User: What surface does my nanobody cover on the U-box domain of Arabidopsis thaliana U-box domain-containing protein 28?

Target: TVPCFFKCPISLDVMKSPVSLSTGVTYDRVSIQRWLDDGNNTCPATMQILQNKEFVPNLTLHRLIDHWSDSINRR

Nanobody: QVQLVESGGGLVQPGGSLRLSCAASGFTISNDAMTWVRQAPGKGPEWIATIYPGGTPMYDDSTKGRFTISRDNAKNTLYLQMTSLKPEDTALYYCAKLKYYFGGGYGVEIEYRGPGTQVTVSS

Predicted starting complex, target first:
């Protein structure tokens, strides 16, 4: 089973490039970029209005997802 | 108590249209993120679209432009309007209520789902 914390709140798939908004919510980069590019100015999961559209990589989560993925794929 | 029941599926020719309905009871659908997911035989589940509490929809790229998610709050019913259907759209389609963990939208899972309605696109 895929841990719920590894799933993008938009795509419901395992995140390939987790990035965090200023709200603290982490999304897959592709999904949140498209949300913002479509003209939305809110955090989808919280519906809070964003002060800016910047997001930063969540490197710790990325490493956890990679580790988990390696553990289920190698054996 | 909480129940989601899909309808509107069936057999349709390529290029055709269908409107799926998802009747909800036991909760108010406008208060939650509601989503459509499909699963084809032998494949994993595939996200299609979500409508958020504020009414904003979001779509997967593969169906964007052909499928429209909407809801009727008075009927507590979620809809998926499908057009320009293709054989690859053949799947069991189900609606679902999402649950987010730890306030602020960290972590997500399907809290409740319906049994689904079959859509078959065949020439």
């Amino acid at each position: 089973t895929v841990p719920c914390f590894f799933k993008c709140p938009i795509s419901l798939d395992v995140m390939k490039s987790p990035v965090s908004l200023s709200t603290g919510v982490t999304y897959d980069r592709v999904s949140i970029q498209r949300w913002l590019d479509d003209g939305n100015n809110t955090c989808p999961a919280t519906m809070q209005i964003l002060q800016n559209k910047e997001f930063v990589p969540n490197l710790t989560l990325h490493r956890l997802i990679d580790h988990w993925s390696d553990s289920i794929n190698r054996r | 108590q909480v129940q989601l029941v899909e309808s509107g599926g069936g057999l349709v020719q390529p290029g055709g249209s269908l409107r799926l309905s998802c009747a909800a009871s036991g909760f108010t659908i406008s208060n939650d993120a509601m989503t459509w997911v499909r699963q084809a035989p032998g494949k994993g589940p595939e996200w299609i679209a979500t409508i958020y509490p504020g009414g904003t929809p979001m779509y997967d790229d593969s169906t964007k432009g052909r499928f429209t998610i909407s809801r009727d709050n008075a009927k507590n019913t979620l809809y998926l309007q499908m057009t320009s259907l293709k054989p690859e759209d053949t799947a069991l389609y189900y609606c679902a209520k999402l649950k987010y963990y730890f306030g602020g939208g960290y972590g997500v899972e399907i809290e409740y789902r319906g049994p689904g309605t079959q859509v078959t696109v065949s020439s």

Reply: It covers a largely hydrophobic patch, including target Phe5, Pro9, Ile10, Leu12, Trp35 and Pro44, along with charged Arg34. All structures and binding effects here are computed, not measured. Numbering is sequential, without an antibody scheme. Each variant builds on the best design so far, the reference.

User: How do the CDR3 swaps phenylalanine 102 to threonine, glycine 104 to proline and tyrosine 106 to glycine look for binding?

Reply: Promising: predicted binding improves, making this the reference. Binder Tyr106 rests against target Phe5, whereas glycine only brushes target Phe5, Met15, Thr26 and Leu61. Positions 102 and 104 lack lasting contacts before and after, so contacts don't explain the gain.

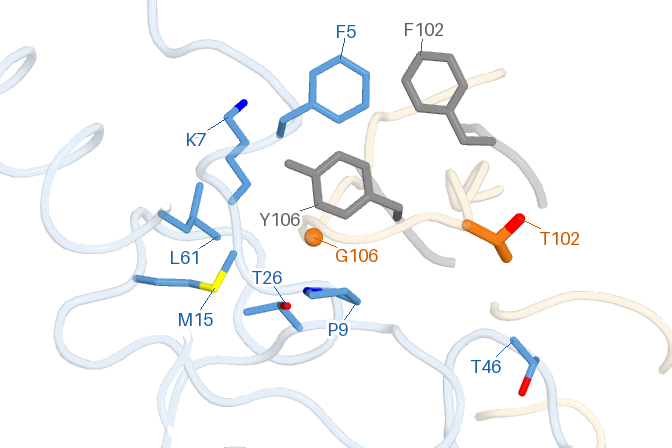
Tyrosine 106 to glycine and phenylalanine 102 to threonine (old gray, new orange), with target Phe5 and Thr46 (blue). Only one of the repeated predictions is pictured each time, with dashes for its possible hydrogen bonds; the text goes by what most predictions agree on, which may be fewer bonds.

User: Would ordering methionine 58 to serine, glycine 106 to valine and glycine 107 to methionine give me a better binder?

Reply: No, a far worse one is predicted, with no reliable placement. In CDR2, Met58 lies against target Ile10, Arg34 and Trp35. Serine may be too short for that, while replacing the glycines may crowd CDR3.

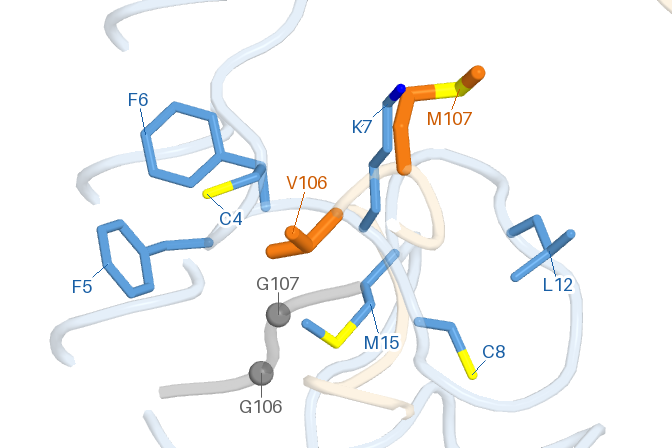
Glycine 107 to methionine and glycine 106 to valine, overlaid on the reference pose, with target Cys4 and Phe5.

User: With proline 104 to histidine, glycine 106 to aspartate and valine 108 to aspartate, would it hold more firmly?

Reply: No, much less firmly in the model, which cannot place it confidently. Binder Val108 normally meets target Lys7, Pro9 and Leu12, a mostly greasy spot that probably suits a carboxylate poorly.

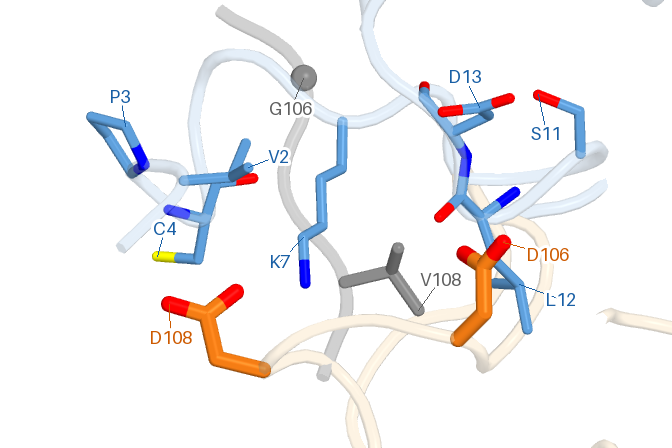
Valine 108 and glycine 106 to aspartate, overlaid on the reference pose, with target Lys7 and Leu12.

User: How does glycine 106 to aspartate look alone?

Reply: Very poor; predicted binding deteriorates sharply, leaving the pose uncertain. Glycine skims target Phe5 and Met15, where aspartate may bury a charge or restrict the loop's shape.

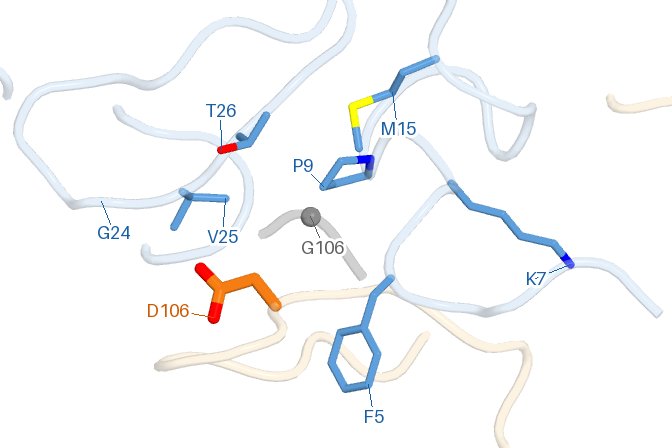
Glycine 106 to aspartate, overlaid on the reference pose, with target Phe5 and Met15.

User: Would tyrosine 59 to tryptophan, tyrosine 100 to tryptophan and glycine 106 to leucine make a better binder?

Reply: No, a worse one is expected, without a dependable pose. The reference's Tyr59 backbone hydrogen-bonds to target Arg34, and its Tyr100 covers target Pro9 and Ala45. All three swaps add bulk, but none can be singled out.

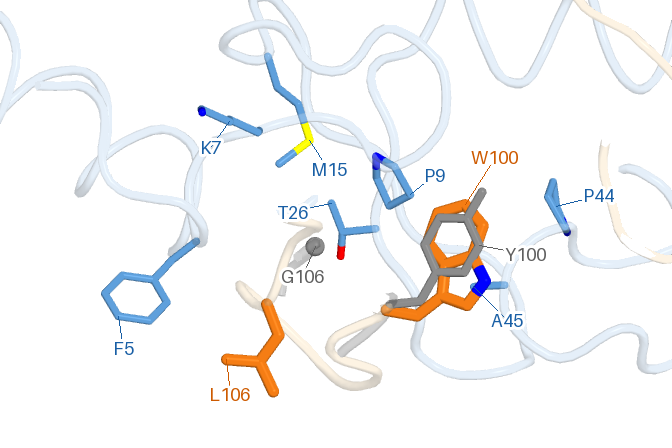
Glycine 106 to leucine and tyrosine 100 to tryptophan, with target Phe5, Pro9 and Ala45.

User: Would tyrosine 52 to isoleucine tighten the hold?

Reply: No, the computed hold loosens, and the new contacts are unclear. This CDR2 tyrosine leans on target Trp35 and Pro44, which a shorter, branched side chain may struggle to reach.

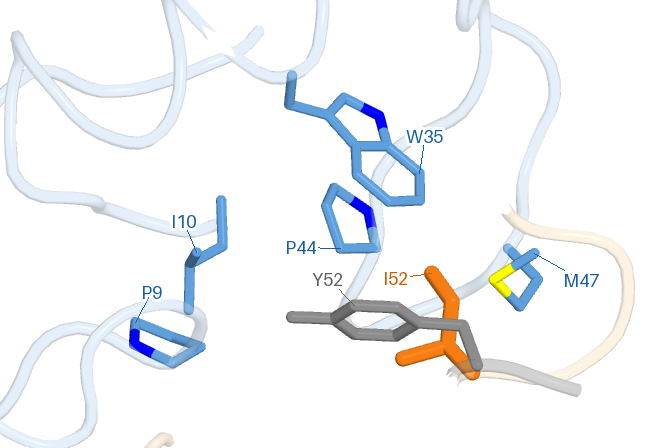
Tyrosine 52 to isoleucine, overlaid on the reference pose, with target Trp35 and Pro44.

User: How does valine 108 to glycine look?

Reply: Poor; modelled binding deteriorates and no clear pose emerges. Glycine removes the side chain touching target Lys7, Pro9 and Leu12, suggesting that this nonpolar packing matters.

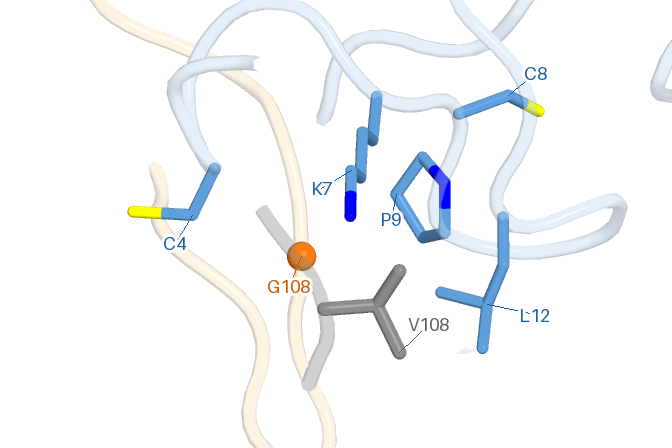
Valine 108 to glycine, with target Lys7, Pro9 and Leu12.

User: Would ordering tyrosine 52 to phenylalanine, tyrosine 100 to phenylalanine, glycine 106 to arginine and valine 108 to glutamate improve my binder?

Reply: No, expect a much worse binder, with no trustworthy placement. Two contacting rings lose hydroxyls, and charges arrive where the reference meets target Phe5 and Leu12. Either change could contribute.

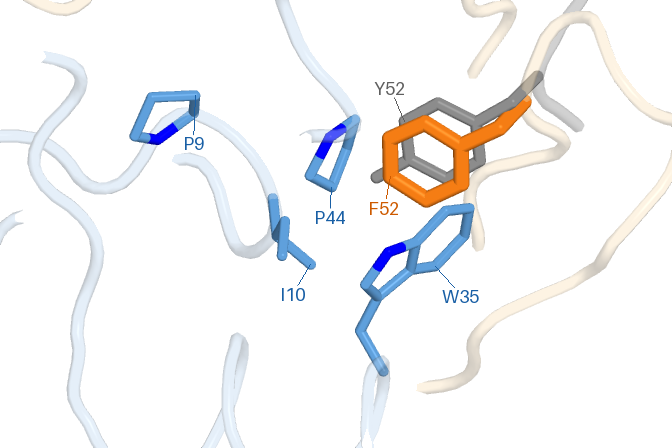
Tyrosine 52 to phenylalanine, with target Trp35 and Pro44.

User: With tyrosine 52 to aspartate, would it grip more firmly?

Reply: No, far less firmly by prediction, and its position is unresolved. A short, charged group probably substitutes badly for a ring against nonpolar target Trp35 and Pro44.

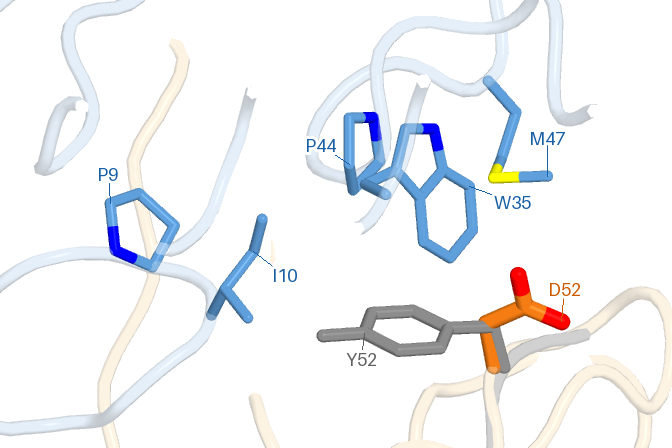
Tyrosine 52 to aspartate, overlaid on the reference pose, with target Trp35 and Pro44.

User: How does tyrosine 52 to glutamine look?

Reply: Very promising: predicted binding improves greatly, and this becomes the reference. Position 52 trades target Trp35 and Pro44 for Met47. Binder Trp47 gains target Ile10 and binder Thr102 gains target Ala45 and Thr46, while binder Met58 leaves target Arg34. Neutral and more flexible than isoleucine or aspartate, glutamine may let the interface resettle.

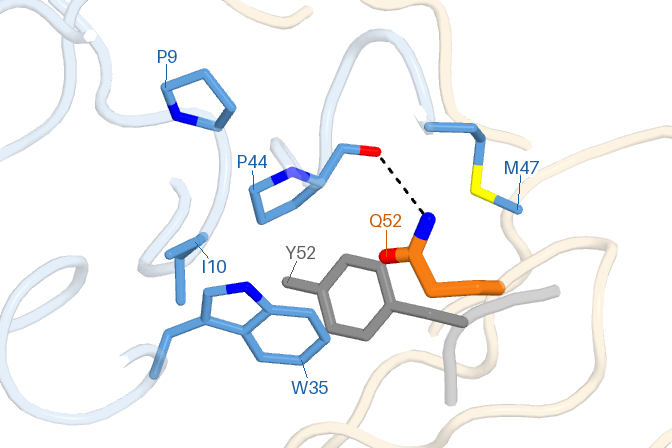
Tyrosine 52 to glutamine, with target Trp35, Pro44 and Met47.

User: Would proline 53 to tyrosine, tyrosine 101 to tryptophan, glycine 107 to glutamate and glutamate 109 to tyrosine give a better binder?

Reply: No, a far worse one is predicted, lacking a credible pose. Beforehand, binder Pro53 touches target Met47, binder Tyr101 covers target Cys4 and Phe5, and positions 107 and 109 graze that cysteine. Enlarging all four may overcrowd the interface.

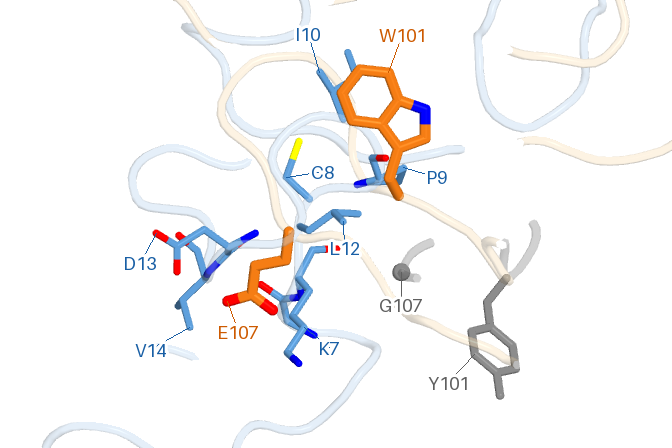
Tyrosine 101 to tryptophan and glycine 107 to glutamate, overlaid on the reference pose, with target Lys7 and Pro9.

User: Would tyrosine 59 to leucine make it hold more firmly?

Reply: No, about as firmly as before in the model, so the reference stays. Neither residue keeps a steady target contact here, which may explain the tolerance.

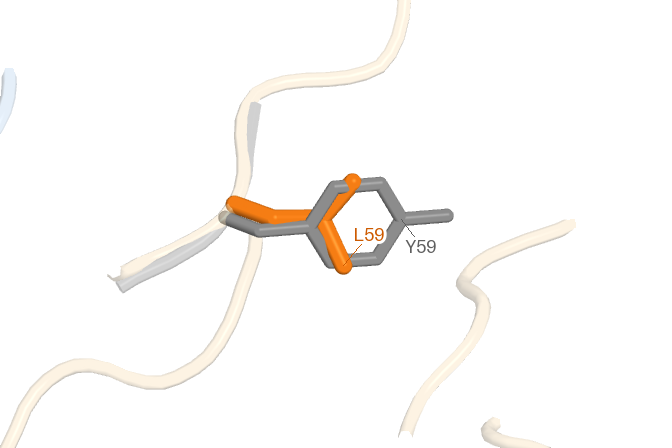
Tyrosine 59 to leucine, with no target residue close enough to draw.

User: How do glutamine 52 to tyrosine, threonine 56 to asparagine, threonine 102 to phenylalanine and glycine 106 to tyrosine look?

Reply: Very poor; computed binding deteriorates greatly. Binder Tyr52 returns from target Met47 to Trp35 and Pro44, and binder Met58 regains target Arg34. Position 56 exchanges target Trp35 for hydrogen bonds with Asp38 and Asn40. Binder Phe102 only grazes target Ala45 and Thr46, while binder Tyr106 settles against target Gly24 and Val25. Undoing three earlier swaps plausibly outweighs the added contacts.

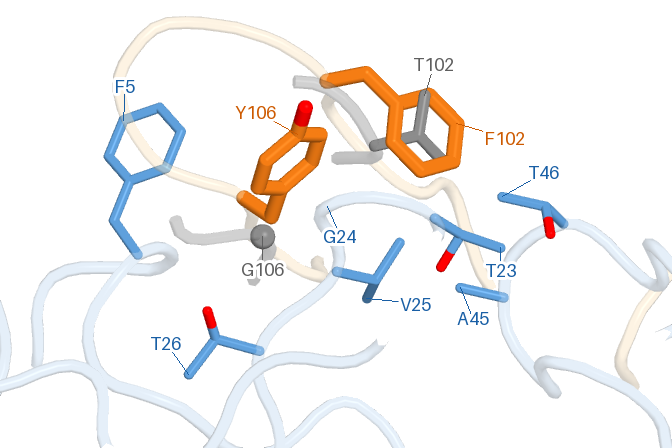
Glycine 106 to tyrosine and threonine 102 to phenylalanine, with target Gly24, Val25 and Ala45.

User: Would ordering glycine 54 to arginine, threonine 102 to valine and valine 108 to isoleucine get me a better binder?

Reply: No, a much worse one by prediction, with uncertain placement. Arginine adds bulk and charge near target Met47, position 102 loses its hydroxyl by target Thr46, and isoleucine may overfill the spot beside target Pro9. Their effects can't be separated.

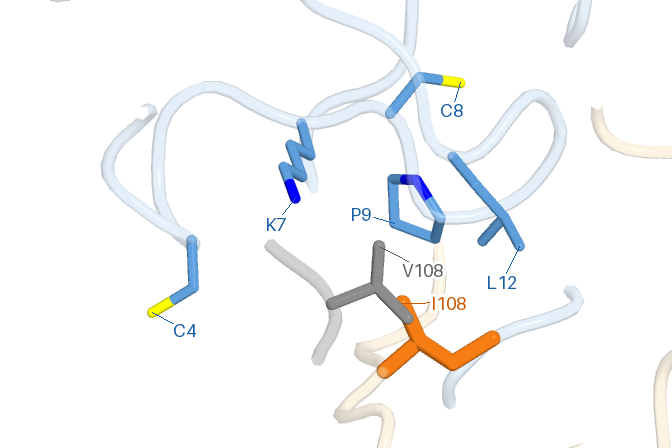
Valine 108 to isoleucine, overlaid on the reference pose, with target Pro9 and Leu12.

User: With threonine 56 to tyrosine, tyrosine 100 to isoleucine, glycine 105 to glutamine and glycine 107 to phenylalanine, is the hold firmer?

Reply: No, the predicted hold is far weaker, with no convincing pose. The swaps may disrupt packing on target Trp35, Pro9 and Ala45, and they add side chains where glycines skim target Phe5.

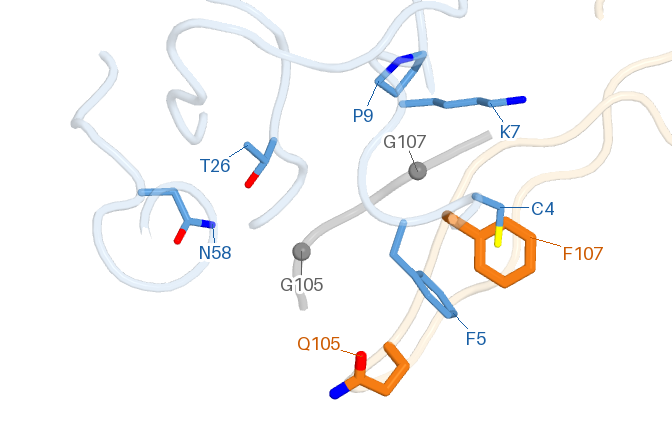
Glycine 105 to glutamine and glycine 107 to phenylalanine, overlaid on the reference pose, with target Phe5 and Thr26.

User: How do glycine 54 to glutamate, tyrosine 100 to asparagine and glycine 105 to isoleucine look?

Reply: Very poor; modelled binding falls steeply, and the arrangement is unclear. Possible causes are a charge near target Met47, the lost ring over target Pro9 and Ala45, and crowding near target Thr26.

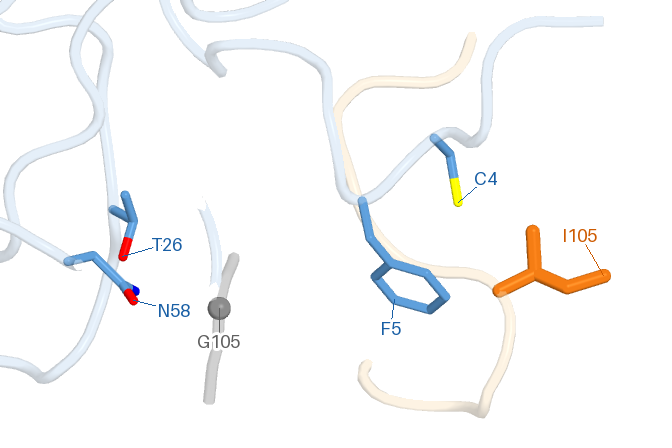
Glycine 105 to isoleucine, overlaid on the reference pose, with target Phe5 and Thr26.

User: Would glutamine 52 to tryptophan, methionine 58 to leucine, tyrosine 59 to leucine and tyrosine 101 to isoleucine give me a better binder?

Reply: Yes, a better one is predicted, and it becomes the reference. Binder Trp52 keeps target Met47, adds Ile10, Trp35 and Pro44, and hydrogen-bonds to that proline's backbone. Its broad ring and NH donor seem suited to this patch, though no swap is isolated.

Binder Leu58 keeps target Trp35 but loses Ile10, binder Leu59's backbone bonds to target Arg34, and binder Ile101 keeps target Phe5 but loses Cys4. Binder Pro104 now touches target Phe5, while binder Gly105 and Gly106 bond backbone to backbone with target Thr26 and Phe5, respectively. The binder gives up Thr102's packing and Val108's backbone bond to target Cys4.

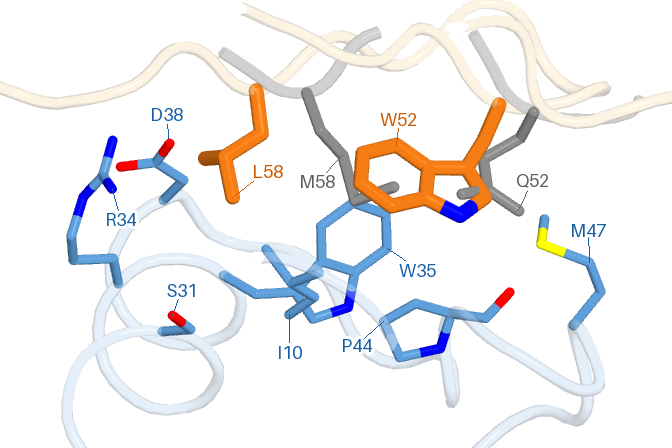
Glutamine 52 to tryptophan and methionine 58 to leucine, with target Ile10, Trp35, Pro44 and Met47.

User: With tryptophan 52 to phenylalanine, leucine 59 to tyrosine, glycine 105 to tyrosine and glycine 106 to proline, would it hold more firmly?

Reply: No, far less firmly in the model, with no reliable pose. Phenylalanine cannot donate the hydrogen bond to target Pro44, and replacing the glycines may distort the backbone pairing with target Thr26 and Phe5.

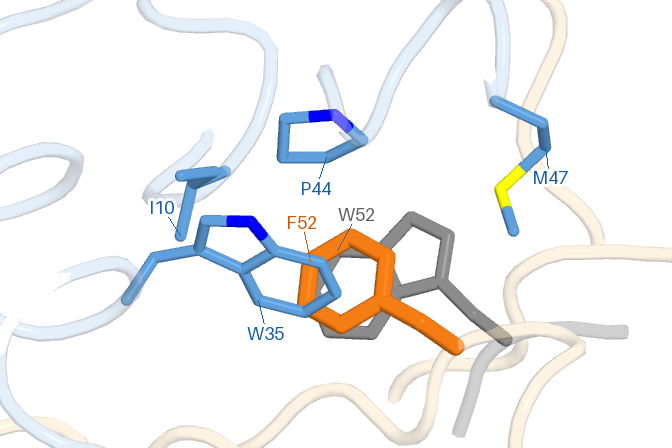
Tryptophan 52 to phenylalanine, with target Trp35, Pro44 and Met47.

User: Which design comes out best?

Reply: The current reference, predicted to bind far better than the start, with a confidently modelled interface. It carries Trp52, Leu58, Leu59, Ile101, Thr102, Pro104 and Gly106.

Sequence: QVQLVESGGGLVQPGGSLRLSCAASGFTISNDAMTWVRQAPGKGPEWIATIWPGGTPLLDDSTKGRFTISRDNAKNTLYLQMTSLKPEDTALYYCAKLKYITGPGGGVEIEYRGPGTQVTVSS

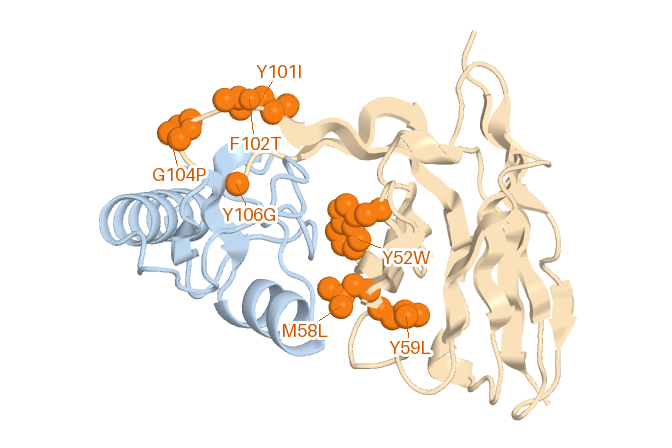
The final complex, target pale blue and binder pale orange, with changed side chains as orange spheres.

User: What does this target want from a binder?

Reply: The predictions favor a neutral side chain at 52 that reaches target Met47: glutamine, or tryptophan with its accompanying swaps. Binder Thr56 and Leu58 cover target Trp35, framework Trp47 covers target Ile10 through Leu12, and binder Asp61 forms a salt bridge with target Arg34.

In CDR3, they favor Leu98, Tyr100 and Val108 over the patch around target Pro9 and Leu12, nonpolar residues at 101 and 104 against target Phe5, and glycines at 105 through 107 for backbone hydrogen bonds.

They disfavor aspartate at 52 or 106, isoleucine at 52 and glycine at 108. Bulk in the glycine stretch also looks harmful, though that evidence comes mostly from combined swaps.